Student: The target is a KOW domain-containing protein from Monoglobus, possibly just one domain of it: MTDLIESKLTVGDIVKSTAGRGSGRIYLVVKSLENGYVYISDGKTRKINNAKLKKNKHLVKLGNINDLDFLDAPGGTADAEIRKILKEV

The starting binder is a nanobody, numbered sequentially: QVQLVESGGGLVQAGGSLRLSCGASGTISNDNLLGWYRQASGKQRELVASIFGKTVTDYADSVKGRFTISRDNAKNTVYLQMNSLKPEDTAVYYCKAVIFEGEDPSVYWGQGTQVTVSS

This is the structural model for those sequences.
């Protein structure tokens, strides 16, 4: 169980929430903090400008994406790309 | 309860290829996280590749471009195609399944299959 929950998460990781109101939902990590937290976004209920703060231990890494240039785009464009990425999951 | 059984391991010369298979006794679905890990003698077990759904993958840097994970849900099987094998790939390879059902994920491991790459 511990090897499932406590992995280090980085920007570009696709994650599944395992706790709280968002349990079972899939998000993209858009910011990683050193304190065991990340910000996650789905580009719709949690847009990039209002990303959700979440503990790493409540997330399971599913995979990652390498091309993160879109995160520097204006917010609406970034959100649309997040939605496109997560639709393929 | 899911049981995982690996097969396809063996001895192969450097530069060669192997295809590992992992059969599951229960139904696997796109909502399962499936993966291959390996443990070389005296080393910690490390992620080799994982797949969620049809297209969401993760690979260790040391195997990118050489190994490919895939799945066939109809056969309850996950595969690892290993090309351009190096002696450093020698390890016991383990299949892992994470089942997202209920509140806590369930984790299952296979017993492992030995891969030995000779120079």
């Amino acid at each position: 169980m511990t090897d499932l929950i406590e992995s280090k998460l980085t920007v570009g990781d696709i994650v599944k929430s395992t706790a709280g109101r968002g349990s079972g939902r899939i998000y993209l990590v858009v910011k990683s903090l050193e304190n065991g937290y990340v910000y996650i976004s789905d580009g719709k209920t949690r847009k990039i400008n209002n990303a959700k703060l979440k503990k790493n231990k409540h997330l399971v890494k599913l995979g990652n994406i390498n091309d993160l240039d879109f995160l520097d785009a204006p917010g609406g464009t970034a959100d649309a790309e997040i939605r496109k990425i997560l639709k393929e999951v | 309860q899911v049981q995982l059984v690996e097969s396809g391991g063996g001895l192969v010369q450097a530069g060669g290829s192997l295809r590992l298979s992992c059969g599951a006794s229960g139904t696997i679905s796109n909502d399962n996280l499936l993966g291959w890990y390996r443990q070389a003698s005296g080393k910690q077990r490390e992620l080799v590749a994982s797949i969620f759904g049809k297209t969401v993958t993760d690979y260790a840097d040391s195997v990118k471009g050489r190994f490919t994970i895939s799945r066939d849900n109809a056969k309850n099987t996950v595969y690892l195609q290993m090309n351009s094998l190096k002696p450093e790939d020698t390890a016991v390879y383990y299949c892992k399944a994470v089942i997202f059902e209920g509140e806590d994920p369930s984790v299952y491991w296979g017993q492992g299959t030995q891969v030995t790459v000779s120079s």

Tutor: All structures and outcomes here come from computational predictions of the interface, not from measurements.

Student: In the first round, does replacing the binder's phenylalanine 52 with tyrosine weaken or strengthen the predicted association?

Tutor: It strengthens it. In CDR2, Phe52 lies against the target's Ile26, Leu62 and Val89. Tyrosine keeps that hydrophobic contact and also reaches the target's Lys16, touching it and forming a hydrogen bond. The extra reach probably helps. Tyr52 enters the parent sequence, the best design so far.

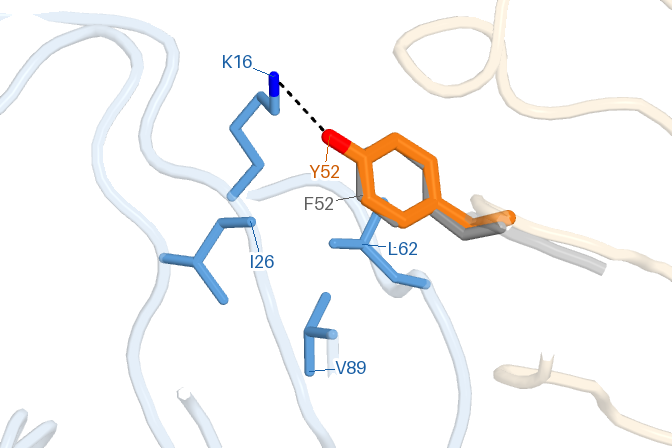
Phenylalanine 52 (old side chain, gray) to tyrosine (new, orange), with target Lys16, Ile26, Leu62 and Val89 in blue. Throughout, dashed lines are the polar contacts of just the one model drawn; only those that persist from model to model count as bonds in the text.

Student: Is phenylalanine 100 to aspartate an upgrade?

Tutor: No, a large predicted downgrade. This CDR3 ring rests on the target's Lys16, Val60 and Leu62, and with aspartate no reliable complex emerges. A small, charged group presumably cannot cover that largely nonpolar surface, even with a lysine nearby. Phe100 stays.

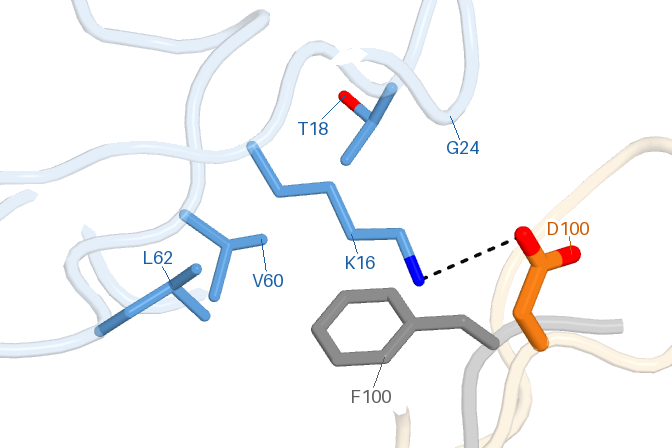
Phenylalanine 100 to aspartate, near target Lys16, Val60 and Leu62.

Student: Is leucine 33 to proline expected to increase affinity?

Tutor: No, a steep decrease is expected. Leu33, in CDR1, touches the target's Leu62, while the proline variant finds no convincing placement. Proline may both remove that contact and distort the backbone, so leucine remains.

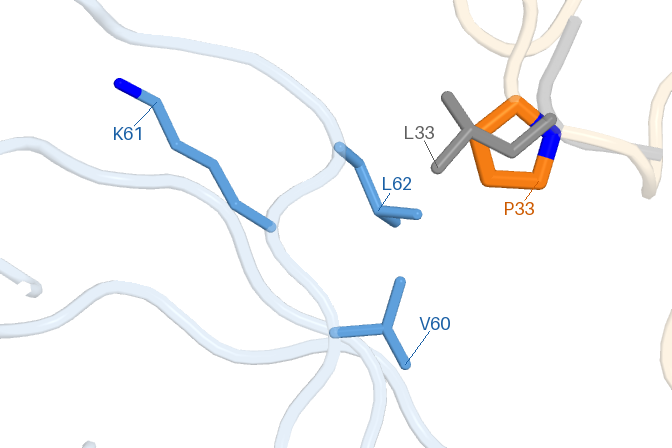
Leucine 33 to proline, beside target Val60, Lys61 and Leu62.

Student: What does serine 50 to leucine do to predicted affinity?

Tutor: It leaves it about the same. This CDR2 serine grazes the target's Leu62, and leucine only brushes Lys61 and Leu62. Elsewhere, binder Lys96 gains a salt bridge to target Asp3, while binder Val107 loses target Leu4. The added bulk seems to find little to grip, and the parent keeps serine.

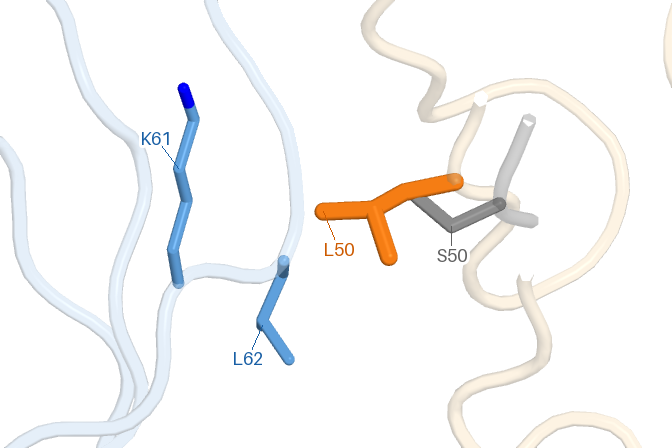
Serine 50 to leucine, near target Lys61 and Leu62.

Student: With valine 56 to asparagine and proline 105 to histidine together, is this a worse binder than the parent sequence?

Tutor: Yes, it is predicted to bind far worse. In CDR2, Val56 contacts the target's Leu62, Gly63 and Val89; asparagine trades that for a hydrogen bond to the Leu62 backbone. In CDR3, histidine touches target Thr18 as proline does. Lost hydrophobic contact is a plausible cause, but the replacements cannot be judged separately, and both are dropped.

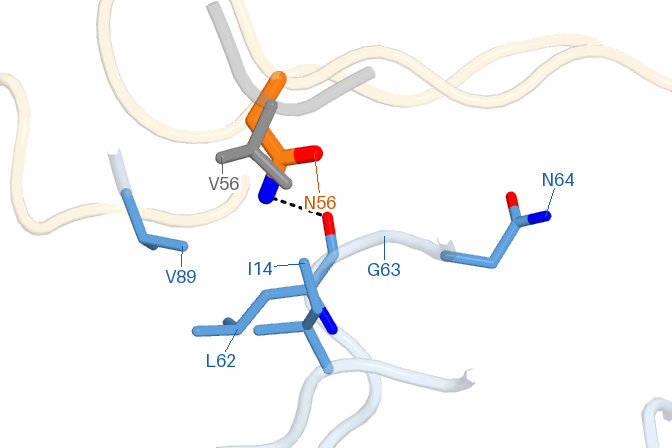
Valine 56 to asparagine, near target Leu62, Gly63 and Val89.

Student: Does valine 56 to leucine weaken or strengthen the modelled association?

Tutor: It strengthens it. Leucine retains the target's Leu62, Gly63 and Val89 and extends to Ile14. A longer nonpolar side chain apparently fills this patch more completely. Leu56 joins Tyr52 in the parent sequence.

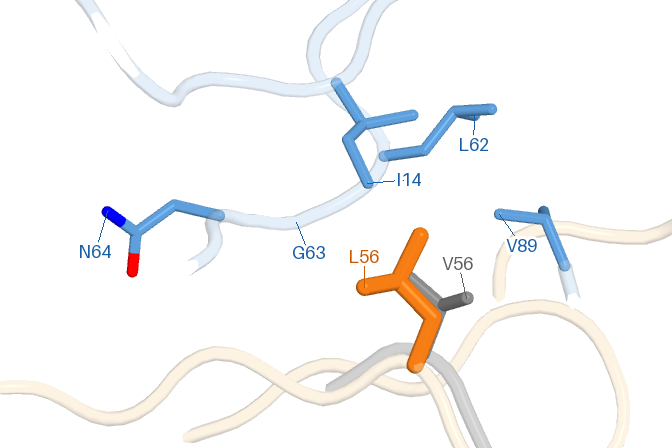
Valine 56 to leucine, with target Ile14, Leu62, Gly63 and Val89.

Student: Is leucine 56 to tyrosine, combined with aspartate 58 to leucine, an upgrade?

Tutor: No, a predicted downgrade. Tyr56 still meets the target's Ile14, Leu62 and Val89, and adds Glu88 and hydrogen bonds to the backbone of Ile85 and Leu86. Leu58, also in CDR2, lies along target Lys61 through Asn64 but gives up aspartate's salt bridge to Lys61. Binder Phe100 also loses target Leu62. Either replacement could be responsible, and neither is kept.

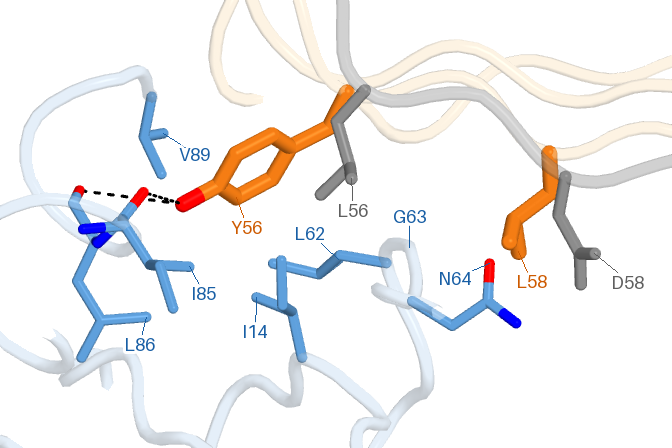
Leucine 56 to tyrosine and aspartate 58 to leucine, with target Ile14, Leu62, Asn64 and Val89.

Student: Are tyrosine 52 to phenylalanine and phenylalanine 100 to glycine together expected to increase affinity?

Tutor: No, a large decrease is expected, with no dependable binding arrangement. The pair removes the hydroxyl that reaches target Lys16 and the ring covering Lys16, Val60 and Leu62. Since the starting binder docks with Phe52, glycine is the likelier cause, though it is not tested alone. The parent is unchanged.

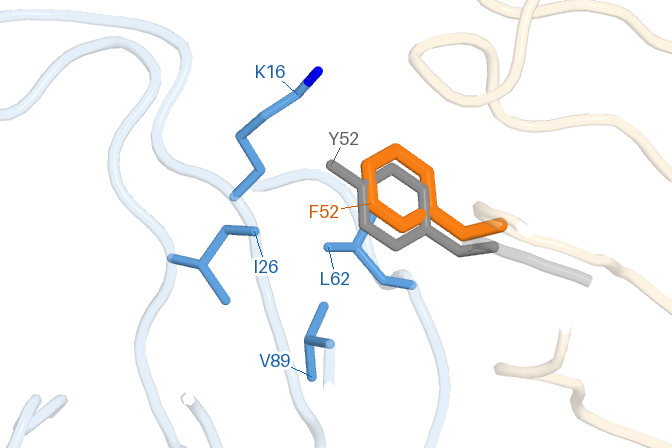
Tyrosine 52 to phenylalanine, near target Lys16, Ile26, Leu62 and Val89.

Student: What does leucine 33 to histidine do to computed affinity?

Tutor: It reduces it. Histidine still touches the target's Leu62 and adds a hydrogen bond to its backbone, while binder Trp109 loses one to target Asp3. Burying a polar ring against leucine may cost more than the new bond returns. Leu33 stays.

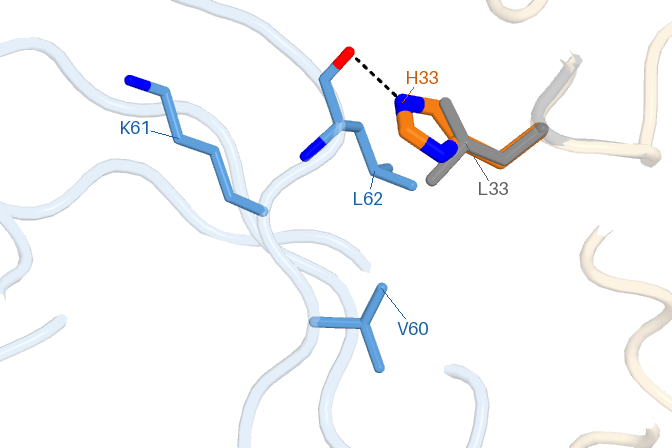
Leucine 33 to histidine, beside target Val60, Lys61 and Leu62.

Student: Is the binder worse than the parent after proline 105 to valine?

Tutor: No, it is predicted to bind about the same. Both side chains rest on the target's Leu4 and Thr18. Nearby, binder Gly102 and Glu103 gain hydrogen bonds to target Ser23 and the Gly20 backbone, without evident benefit. The parent retains proline.

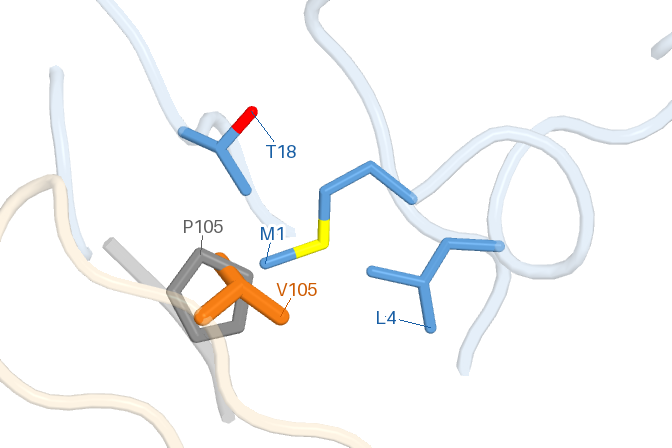
Proline 105 to valine, with target Leu4 and Thr18.

Student: Does serine 29 to threonine weaken or strengthen the predicted association?

Tutor: It does neither. Neither residue makes lasting contact with the target from this CDR1 position, so the extra methyl probably has nothing to act on. Serine remains.

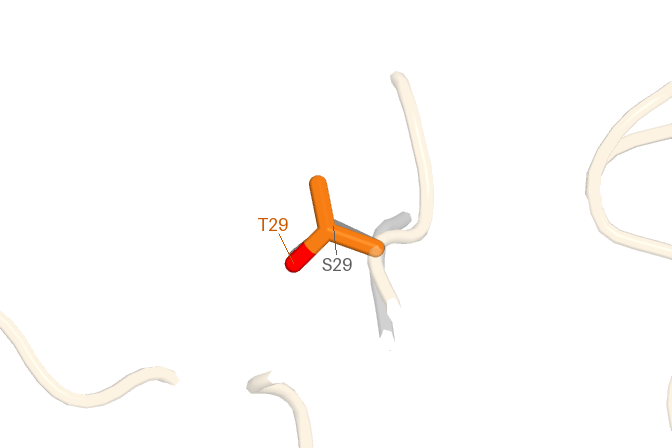
Serine 29 to threonine, with no target residue close enough to draw.

Student: Is proline 105 to leucine an upgrade?

Tutor: No, more of a sidegrade in the predictions. Leucine gives up proline's contact with target Leu4 and only skims Thr18 and Val60. Binder Val107 also loses Leu4, while binder Glu103 picks up target Ser23. That suggests a forgiving edge of the interface. The replacement is not adopted.

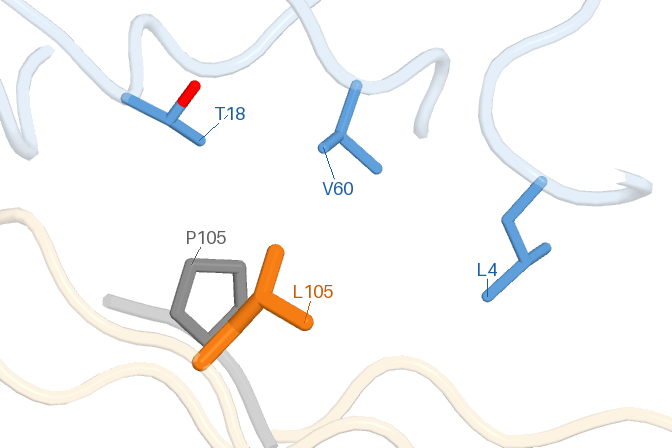
Proline 105 to leucine, near target Leu4, Thr18 and Val60.

Student: Is tyrosine 52 to valine expected to increase affinity?

Tutor: No, a sharp decrease is expected, and the binder has no credible placement. Valine is hydrophobic, but probably too short to span the target's Lys16, Ile26, Leu62 and Val89 as the ring does. Tyrosine stays.

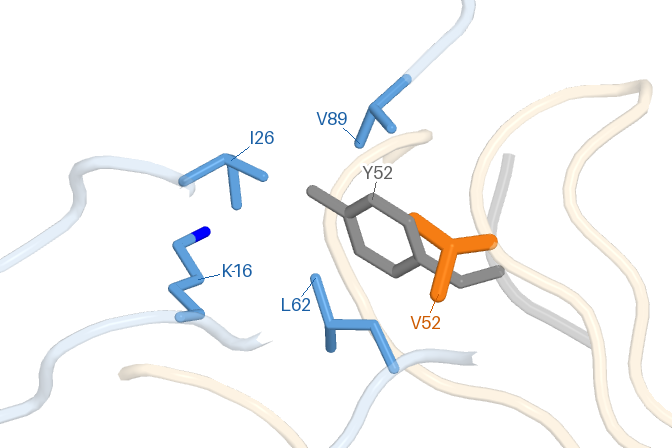
Tyrosine 52 to valine, with target Lys16, Ile26, Leu62 and Val89.

Student: What does phenylalanine 100 to tyrosine do to predicted affinity?

Tutor: It reduces it greatly. One added hydroxyl leaves no trustworthy complex, so there are no new contacts to explain the result. Perhaps the site formed by the target's Lys16, Val60 and Leu62 is too snug or too nonpolar for it. Phe100 remains.

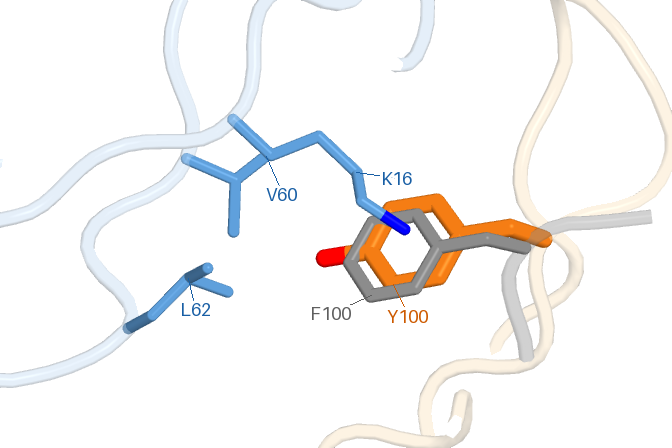
Phenylalanine 100 to tyrosine, near target Lys16, Val60 and Leu62.

Student: After tyrosine 52 to tryptophan together with proline 105 to valine, is the binder worse than the parent?

Tutor: No, it is predicted to bind better. Trp52 covers the target's Ile26, Leu62 and Val89 but gives up Lys16, hydrogen bond included. Val105 keeps proline's contacts with target Leu4 and Thr18. Valine alone makes no clear difference on the same parent, so tryptophan probably supplies the gain, its broad ring seemingly worth more than the lost bond. Both enter the parent sequence.

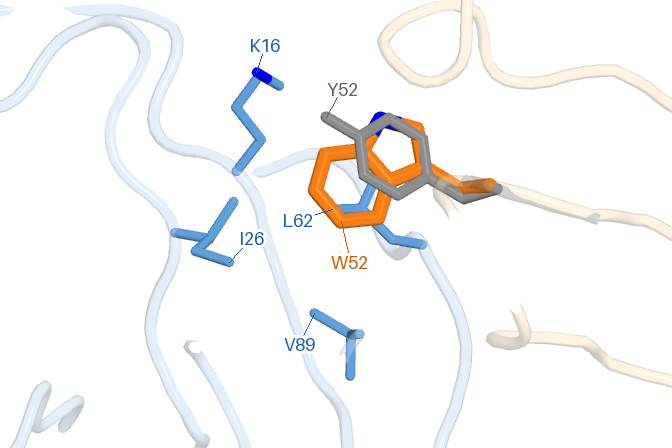
Tyrosine 52 to tryptophan, with target Lys16, Ile26, Leu62 and Val89.

Student: Does lysine 54 to leucine weaken or strengthen the modelled association?

Tutor: It weakens it. This CDR2 lysine lightly brushes the target's Glu88 and Val89, whereas leucine makes no persistent contact. Such faint contacts explain little, though a loose attraction between lysine and glutamate may be lost. Lys54 stays.

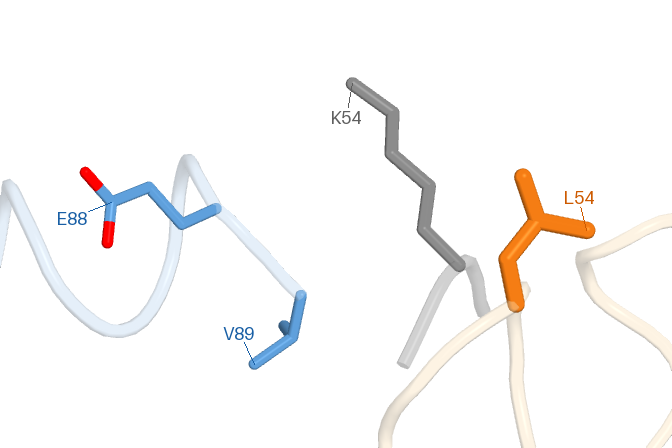
Lysine 54 to leucine, near target Glu88 and Val89.

Student: Which design is best overall?

Tutor: The one carrying Trp52, Leu56 and Val105. It is predicted to bind far better than the starting nanobody, with moderate confidence in its interface: QVQLVESGGGLVQAGGSLRLSCGASGTISNDNLLGWYRQASGKQRELVASIWGKTLTDYADSVKGRFTISRDNAKNTVYLQMNSLKPEDTAVYYCKAVIFEGEDVSVYWGQGTQVTVSS

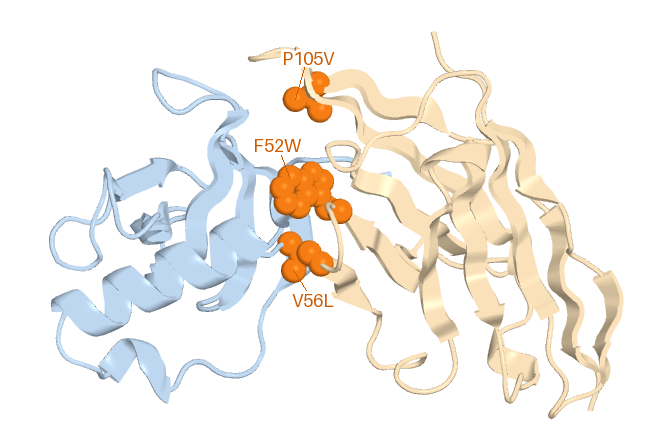
The final complex, with the target pale blue, the binder pale orange and side chains that differ from the start as orange spheres.

Student: What does this target want from a binder?

Tutor: The predictions favor hydrophobic coverage around the target's Leu62, which binder positions 33, 52, 56 and 100 all touch. Position 52 favors a large aromatic ring, apparently tryptophan most of all, over target Ile26 and Val89. Position 56 favors leucine, reaching target Ile14. Position 100 favors phenylalanine against target Lys16 and Val60, and position 33 favors leucine.

Around that core, the best design retains salt bridges from binder Asp31 to target Lys16 and from binder Asp58 to target Lys61, though neither is tested alone. Lys54 is also worth keeping. Binder positions 29, 50 and 105 tolerate the single replacements tried, without gain.

The predictions argue against shrinking the rings at 52 or 100, adding charge or even a hydroxyl at 100, and placing proline or histidine at 33. They also caution against trading a well-fitted nonpolar side chain for a new hydrogen bond.